# Mutating a nanobody against an Arthrobacter PadR regulator

The target was a PadR family transcriptional regulator from Arthrobacter echini, possibly just one domain of it: MRTILRYVSDGAWPLQWIRACLELAVLGSVIEAPLHGYGIAQHLEGRGFGRLKGGSLYPVLARLENAGHVEAAWQQGDFGPSRKYYTITGAGRRYLTDGLTQWKALARALDPAEEL

The starting binder was a 124-residue nanobody: QVKLEESGGGLVQAGGSLRLSCAASERLFSTDVMAWFRQAPGAEREFVAVINYSGDRTYYADSVKGRFTISRDNAKVTVYLQMNNLKREDTAVYFCAVGPSEEDADWEGFYDYWGQGTQVTVSS

This is the structural model for those sequences.
Amino acid sequence: MRTILRYVSDGAWPLQWIRACLELAVLGSVIEAPLHGYGIAQHLEGRGFGRLKGGSLYPVLARLENAGHVEAAWQQGDFGPSRKYYTITGAGRRYLTDGLTQWKALARALDPAEEL
Amino acid sequence: QVKLEESGGGLVQAGGSLRLSCAASERLFSTDVMAWFRQAPGAEREFVAVINYSGDRTYYADSVKGRFTISRDNAKVTVYLQMNNLKREDTAVYFCAVGPSEEDADWEGFYDYWGQGTQVTVSS
């Protein structure tokens, strides 16, 4: 385990690419368990998406909720504001799976060495 | 784009009171919250209080409950922090912030806009 000499990059990709796939990235962050917004931001930072701020993350979560791809529930905080936890739905899982497939196809189409 | 300007800081004796104000440069959205954070020397910035747009929901850090009151005046686009029964531990730079929702309102990372801060010093 390499714990003290790990190299960390902030925002591994152009911001425009991150913005284009942020819905899928957010869905991926809640695949294993529900998370609140801070947890989602931490997860995505660890995956190389850089430090998300509320103005970037909240609109994405709202769109995903409105589209039925996540469900949200408030959970009362012991010593502070309540937290809103986001759980991926069956529709959200299908959206993520389909989206990842399409992104892989796009990546192949961009590569002149790839045969379609 | 939103600029925040804190005022009302200063030197006060323990047990005294102080009122902070923070004015925003432009109108806020009805989903926006306004909050106060503080930072003592050598410490991380910590949450103090938050108020939602309508003013009907407020939350406080345990260390200030019962002593501090957050309020807002939407016509003036201003948030206030009334600080009573001040203690030495309250000495810090106090920052005003605006965030997009009540979610994780105690986490500084969600706040988009910050003031430059106003110093509060509580003497014994």

The target site combined helical residues, including Tyr38, Gly54 and Tyr58, with strand residues such as Trp74 and Lys84 and loops that included Gly80 to Arg83. Nanobody numbering here is sequential along the chain, with no antibody scheme.

All structures were modeled, so read every binding effect as a prediction rather than a measurement. Each candidate was built on the best design so far, the incumbent, and compared with it. The first incumbent was the starting nanobody, which could not be placed reliably on the target.

## The CDR3 loop

Introducing Ala105Leu gave a decline in predicted binding. This put a larger hydrophobic side chain in the binder's CDR3, but neither version had a dependable placement, so contacts could not explain the decline.

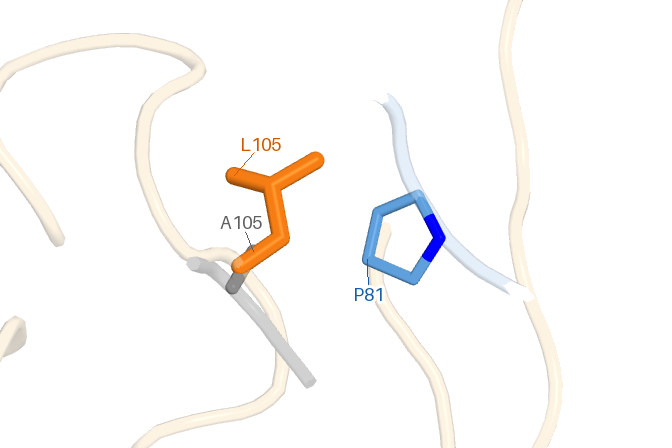
Ala105Leu near target Pro81, with the old side chain in gray, the new one in orange and target residues in blue. In every panel, a dashed line is a polar contact in that particular model; the text goes by what most predictions agree on, which may be fewer bonds.

With Glu102Lys, the binder was predicted to bind more readily, and this candidate became the incumbent. The nanobody now settled into a defined position, with its Lys102 just brushing target Trp74 and Ser82. Such light contact hardly explained the gain. Reversing one charge in a very acidic loop may have eased repulsion among neighboring carboxylates.

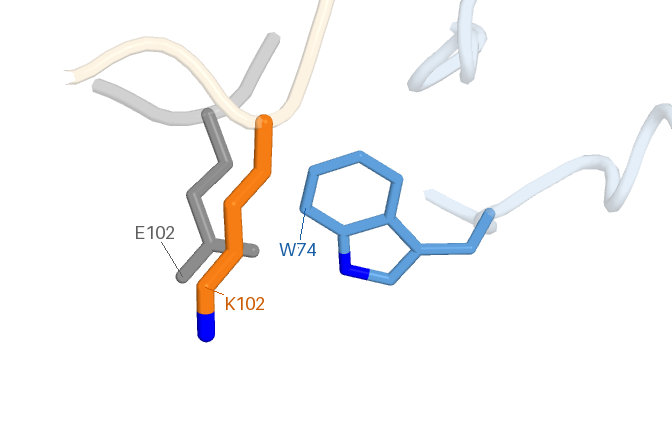
Glu102Lys with target Trp74.

For Asp104Tyr with Trp107Met, the model expected binding to fall steeply. Binder Asp104 had hydrogen-bonded to target Tyr58 and the backbones of Gly37, Tyr38 and Ser82, and formed a salt bridge with Arg83. Binder Trp107 had lain against target Tyr38, Ala41, Leu52 to Gly54, Leu57 and Tyr58. The candidate gave up both a compact charge and a broad ring and had no reliable placement, so the blame could not be divided.

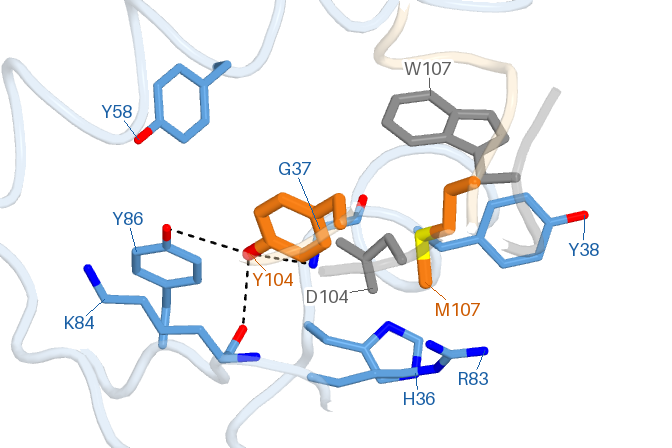
Asp104Tyr and Trp107Met, with target residues including Tyr38, Tyr58 and Arg83.

Against the incumbent, Asp106Phe was predicted to bind far more weakly. The binder's aspartate had rested against target Tyr38 and Pro81 while also pairing with Arg83. Phenylalanine might seem a good neighbor for those rings, but it cannot make a salt bridge, which may be why the modeled complex became uncertain.

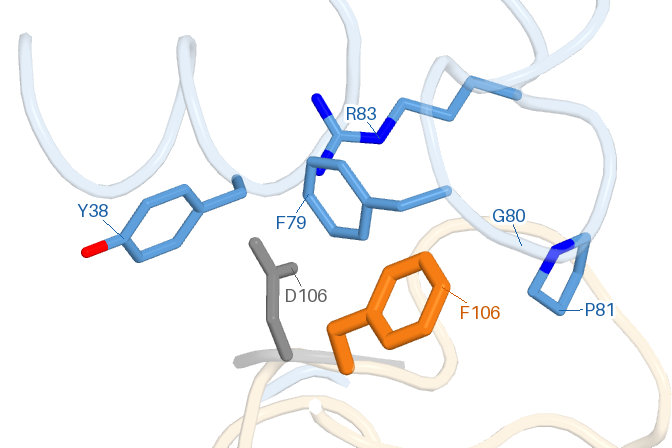
Asp106Phe with target Tyr38, Pro81 and Arg83.

Introducing Glu103Asn and Gly109Phe together brought a large decline in predicted binding. Binder Glu103 had leaned on target Tyr58 and Trp74, and binder Gly109 had shared a backbone hydrogen bond with target Gly54. No clear binding position remained. Either the shorter, neutral side chain at 103 or a bulky ring where two backbones met could have been responsible.

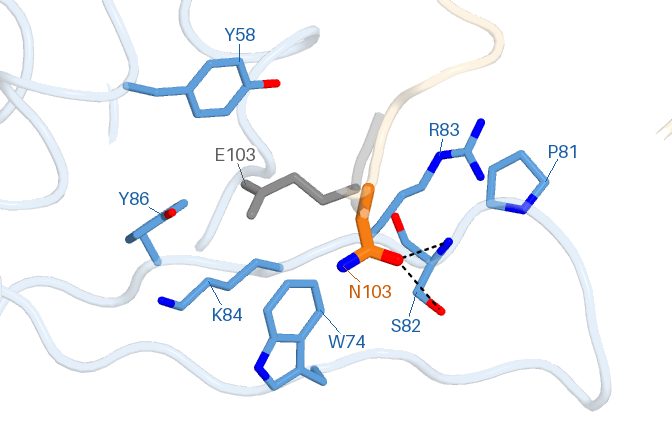
Glu103Asn with target residues including Tyr58, Trp74 and Lys84.

## CDR2 and the target loop around Pro81

Carrying Tyr59Pro, the binder was expected to bind much less readily. Its CDR2 tyrosine had covered target Phe79, Gly80 and Pro81, whereas the proline candidate could not be positioned with any certainty. Proline removes both the aromatic surface and a backbone hydrogen-bond donor, so it may have harmed the nanobody's local structure as well as the contact.

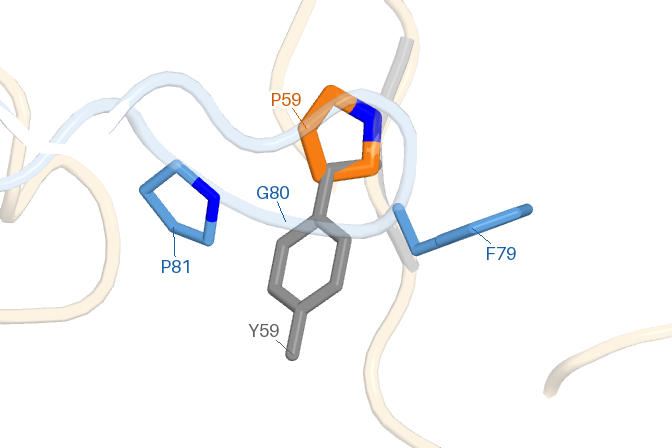
Tyr59Pro laid onto the earlier design's pose, with target Phe79, Gly80 and Pro81.

## CDR3 along the target's tyrosines

For Glu103Asp with Phe110Glu, the model expected a sharp fall in binding. Both original binder residues had touched target Tyr58, and Glu103 had also reached Trp74. Shortening one and turning the other from a ring into an acid plausibly stripped nonpolar cover from that tyrosine, though the candidate had no trustworthy placement in which to check.

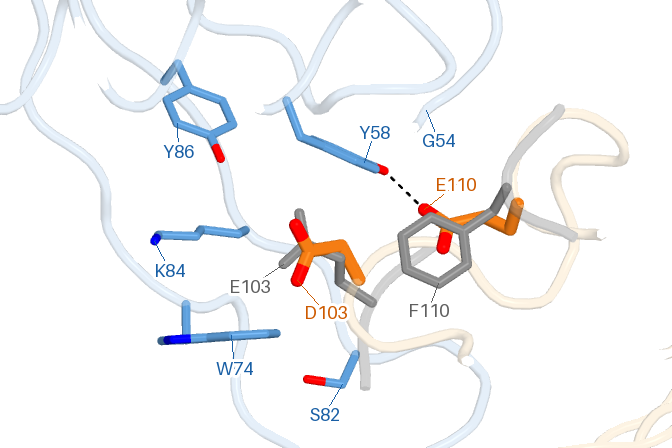
Glu103Asp and Phe110Glu, with target residues including Gly54, Tyr58 and Trp74.

Next to the incumbent, Asp106Tyr with Gly109Gln came out as a far weaker predicted binder, again with no settled position. It removed the charge that binder Asp106 had offered target Arg83 and added a side chain beside the backbone bond to target Gly54. Since an aromatic at 106 had already fared badly alone, this said little about the glutamine.

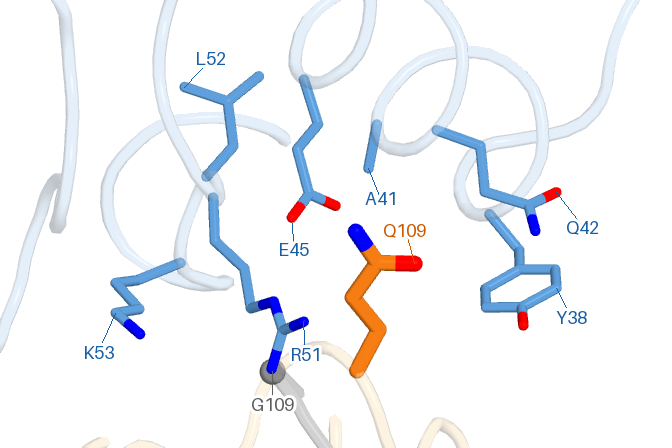
Gly109Gln with target residues including Tyr38, Leu52 and Lys53.

Introducing Asp106Pro alone produced a large drop in predicted binding and left the placement unresolved. Proline is much smaller than phenylalanine or tyrosine, so bulk was unlikely to be the whole story at binder position 106. None of the three could pair with target Arg83, suggesting that the charge mattered, although proline could also have distorted the loop.

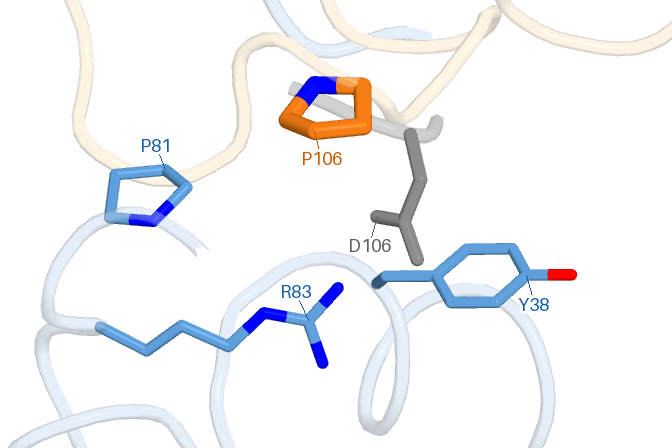
Asp106Pro with target Tyr38, Pro81 and Arg83.

With only Glu103Asp, the binder was predicted to bind far less readily. Aspartate keeps the negative charge and is just one methylene shorter, yet the defined complex was lost. The binder apparently needed glutamate's reach to lie along target Tyr58 and Trp74. This mutation alone could also have accounted for the result of its earlier pairing with Phe110Glu.

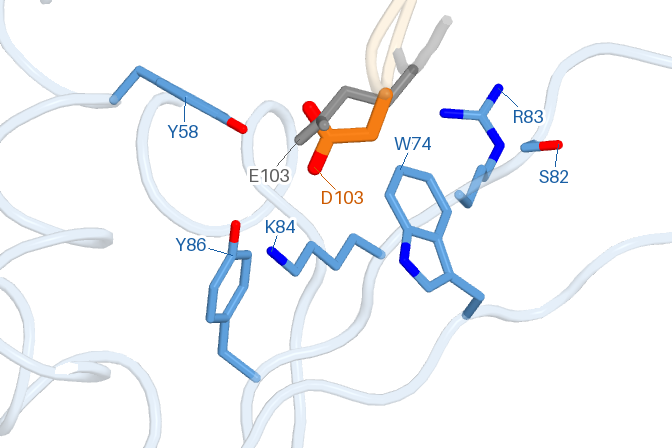
Glu103Asp with target Tyr58, Trp74 and Lys84 among the residues shown.

For Gly109Ile, the model expected binding to fall a long way, and it offered no firm placement. In principle, isoleucine could make the same backbone hydrogen bond to target Gly54. However, glycine allows close approaches and backbone angles that a branched side chain resists, and the binder probably relied on one or both.

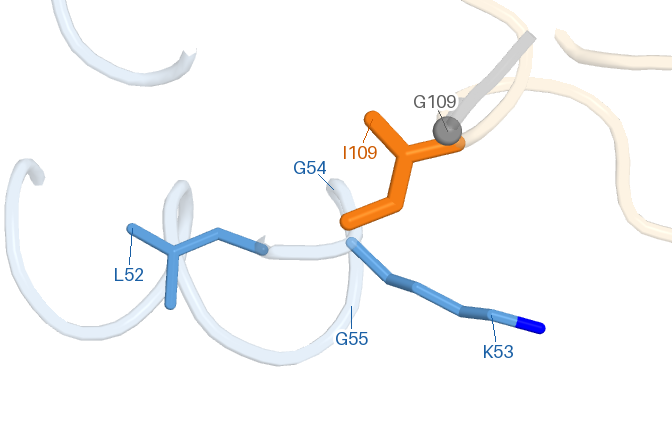
Gly109Ile laid onto the earlier design's pose, with target Leu52, Lys53, Gly54 and Gly55.

## CDR1 and both flanks of CDR3

Compared with the incumbent, Phe29Ser with Phe110Leu was predicted to bind more tightly, and both mutations were carried forward. Binder position 29, in CDR1, had no lasting target contact before or after. At 110, the phenylalanine had pressed against target Tyr58, while leucine only grazed it. The contacts did not explain the gain, and this candidate could not show which mutation supplied it.

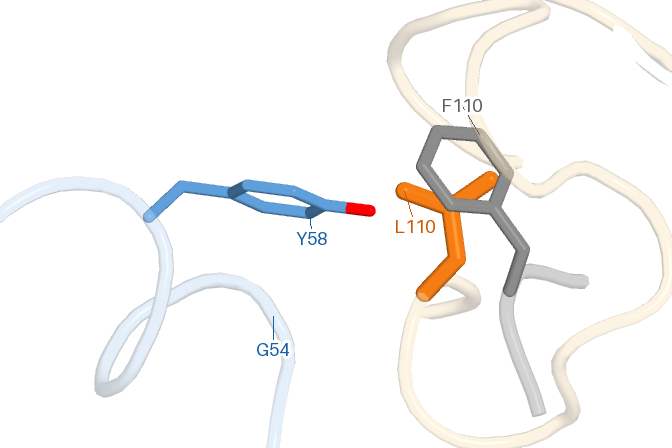
Phe110Leu with target Gly54 and Tyr58.

Introducing Gly99Ser and Asp104Glu led to a steep decline in predicted binding. Binder position 99 stayed clear of the target. Glu104 kept the aspartate's hydrogen bonds and its salt bridge to target Arg83, and even added a bond to His36. Elsewhere, though, binder Asp106 lost touch with target Tyr38, and binder Trp107 with target Leu57. The longer acid may have nudged its neighbors out of place, or the serine may have altered the base of the loop.

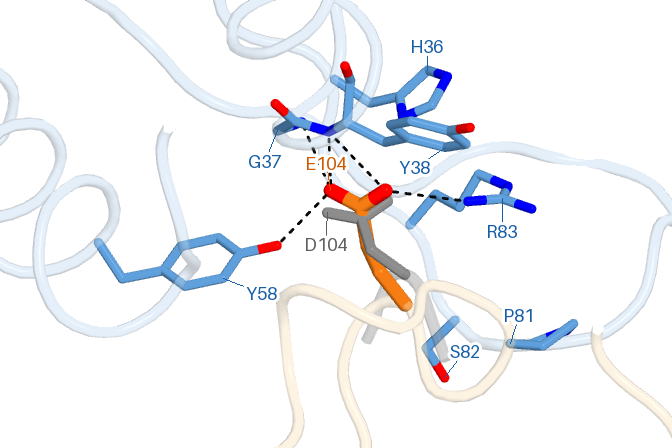
Asp104Glu with target residues including His36, Tyr38, Tyr58 and Arg83.

With Leu28Ile, the binder was expected to bind more readily, making this the new incumbent. Neither side chain at this CDR1 position kept any contact with the target, so the interface offered no explanation. An indirect effect on the nanobody's loops was possible.

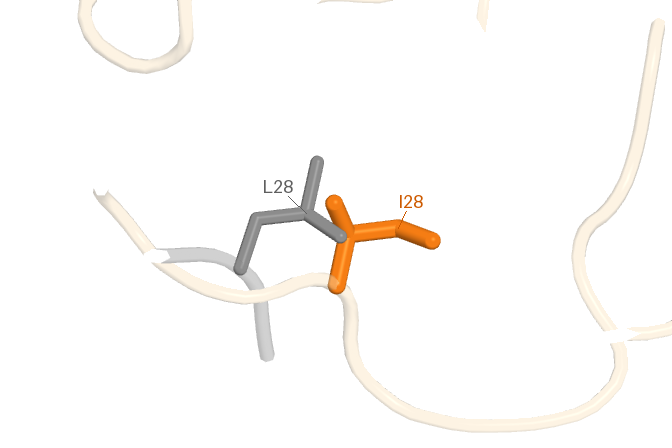
Leu28Ile, with no target residue close enough to be drawn.

## CDR3 between the target's helices and strands

For Trp107Leu, the model expected binding to fall heavily. Tryptophan had spanned the target surface from Tyr38 and Ala41 across to Leu57 and Tyr58, but leucine reached only Tyr38 and Arg83. The whole binder shifted, bringing its Pro100 against target Gly54 and Gly55 and its Ser101 against Tyr58, while its residues 102 to 104 lost contacts. Hydrophobicity alone seemed insufficient here: the broad indole ring probably held the loop in position.

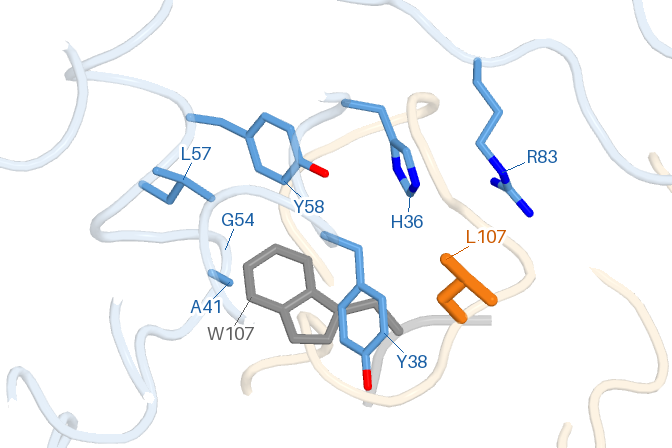
Trp107Leu with target residues including Tyr38, Ala41, Leu57 and Tyr58.

Set against the incumbent, Leu110Phe with Asp112Pro was a much weaker predicted binder. Binder position 110 skimmed target Gly54 and Tyr58 with either side chain, and 112 made no steady contact. The losses appeared elsewhere in CDR3. Binder Lys102, which by now rested on target Tyr58, came away from it, and binder Glu103 lost a backbone hydrogen bond with Tyr58 and its contact with Ser82. Either mutation might have reshaped the loop.

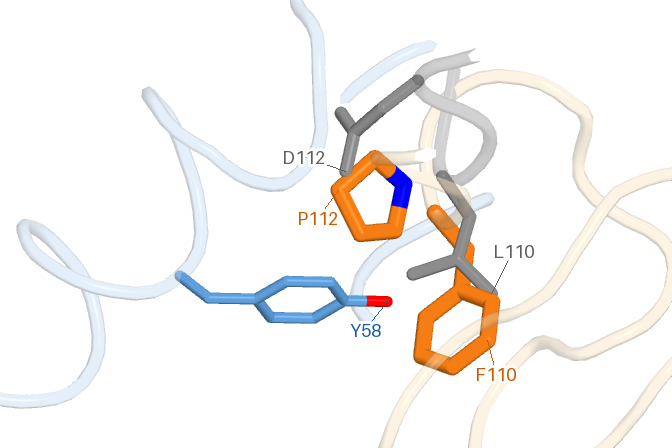
Leu110Phe and Asp112Pro with target Tyr58.

Introducing Glu103Tyr and Gly109Asp gave a large decline in predicted binding and no dependable complex. Binder Glu103 had been nestled among target Tyr58, Trp74, Ser82 and Lys84, where a rigid ring may have fitted poorly. Aspartate at 109 may equally have disturbed the backbone bond to target Gly54, and the two effects could not be separated.

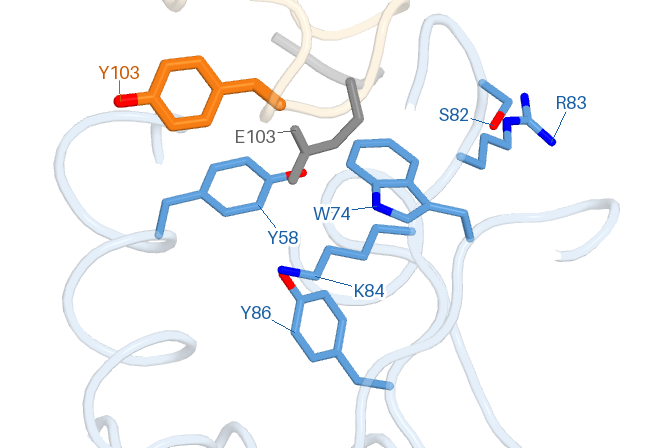
Glu103Tyr with target residues including Tyr58, Trp74, Ser82 and Lys84.

Given Gly109Ile on this newer background, the binder was again predicted to bind far less readily. The arrangement that joined its backbone to target Gly54 gave way to an uncertain placement. The mutations at binder positions 28, 29 and 110 had evidently not made isoleucine tolerable here.

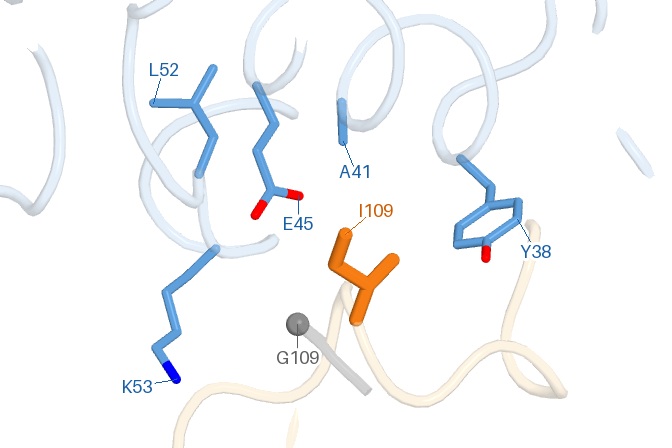
Gly109Ile with target residues including Tyr38, Leu52 and Lys53.

For Leu110Phe by itself, the model expected a large fall in binding. The ring made fuller contact with target Tyr58 than leucine had, and binder Asp104 gained a hydrogen bond to the backbone of target Gly37. But binder Lys102 and Glu103 lost the same contacts as when Asp112Pro was also present. That pointed to the phenylalanine, which may have engaged Tyr58 at the expense of the rest of the loop.

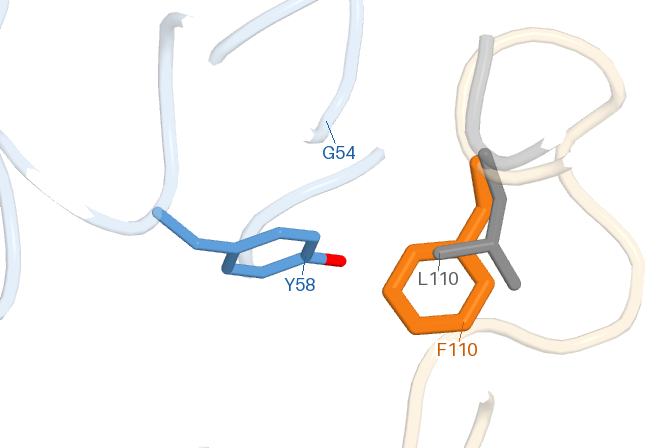
Leu110Phe with target Gly54 and Tyr58.

## The assembled interface

The best design overall carried Leu28Ile, Phe29Ser, Glu102Lys and Phe110Leu. It was predicted to bind far better than the starting nanobody, with a confidently modeled interface.

Its sequence was: QVKLEESGGGLVQAGGSLRLSCAASERISSTDVMAWFRQAPGAEREFVAVINYSGDRTYYADSVKGRFTISRDNAKVTVYLQMNNLKREDTAVYFCAVGPSKEDADWEGLYDYWGQGTQVTVSS

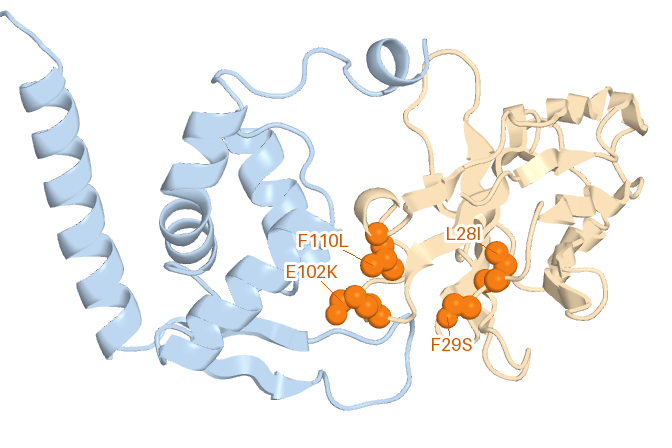
The whole final complex, with the target in pale blue, the binder in pale orange and side chains that differ from the start as orange spheres.

The predictions favored an interface carried mainly by the binder's CDR3. They called for a broad aromatic, Trp107, on the target's helical surface, and short acids, Asp104 and Asp106, facing target Arg83, although 104 was never mutated alone. Binder position 103 did best with glutamate's length along target Tyr58 and Trp74, and 109 with glycine against target Gly54. Around target Tyr58, lysine was preferred to glutamate at binder position 102, and leucine to phenylalanine at 110.

Outside CDR3, the predictions favored keeping binder Tyr59 over target Gly80 and Pro81, and Ile28 for reasons the contacts did not reveal. Binder Ser29 was never tested alone, and the salt bridge from framework Glu44 to target Arg51 was never probed.

The models argued against shortening the binder's Glu103, shrinking Trp107, neutralizing Asp106, adding a side chain at 109 or putting proline at 59. They also disfavored extra contact at one position when it came at the cost of the loop's fit elsewhere.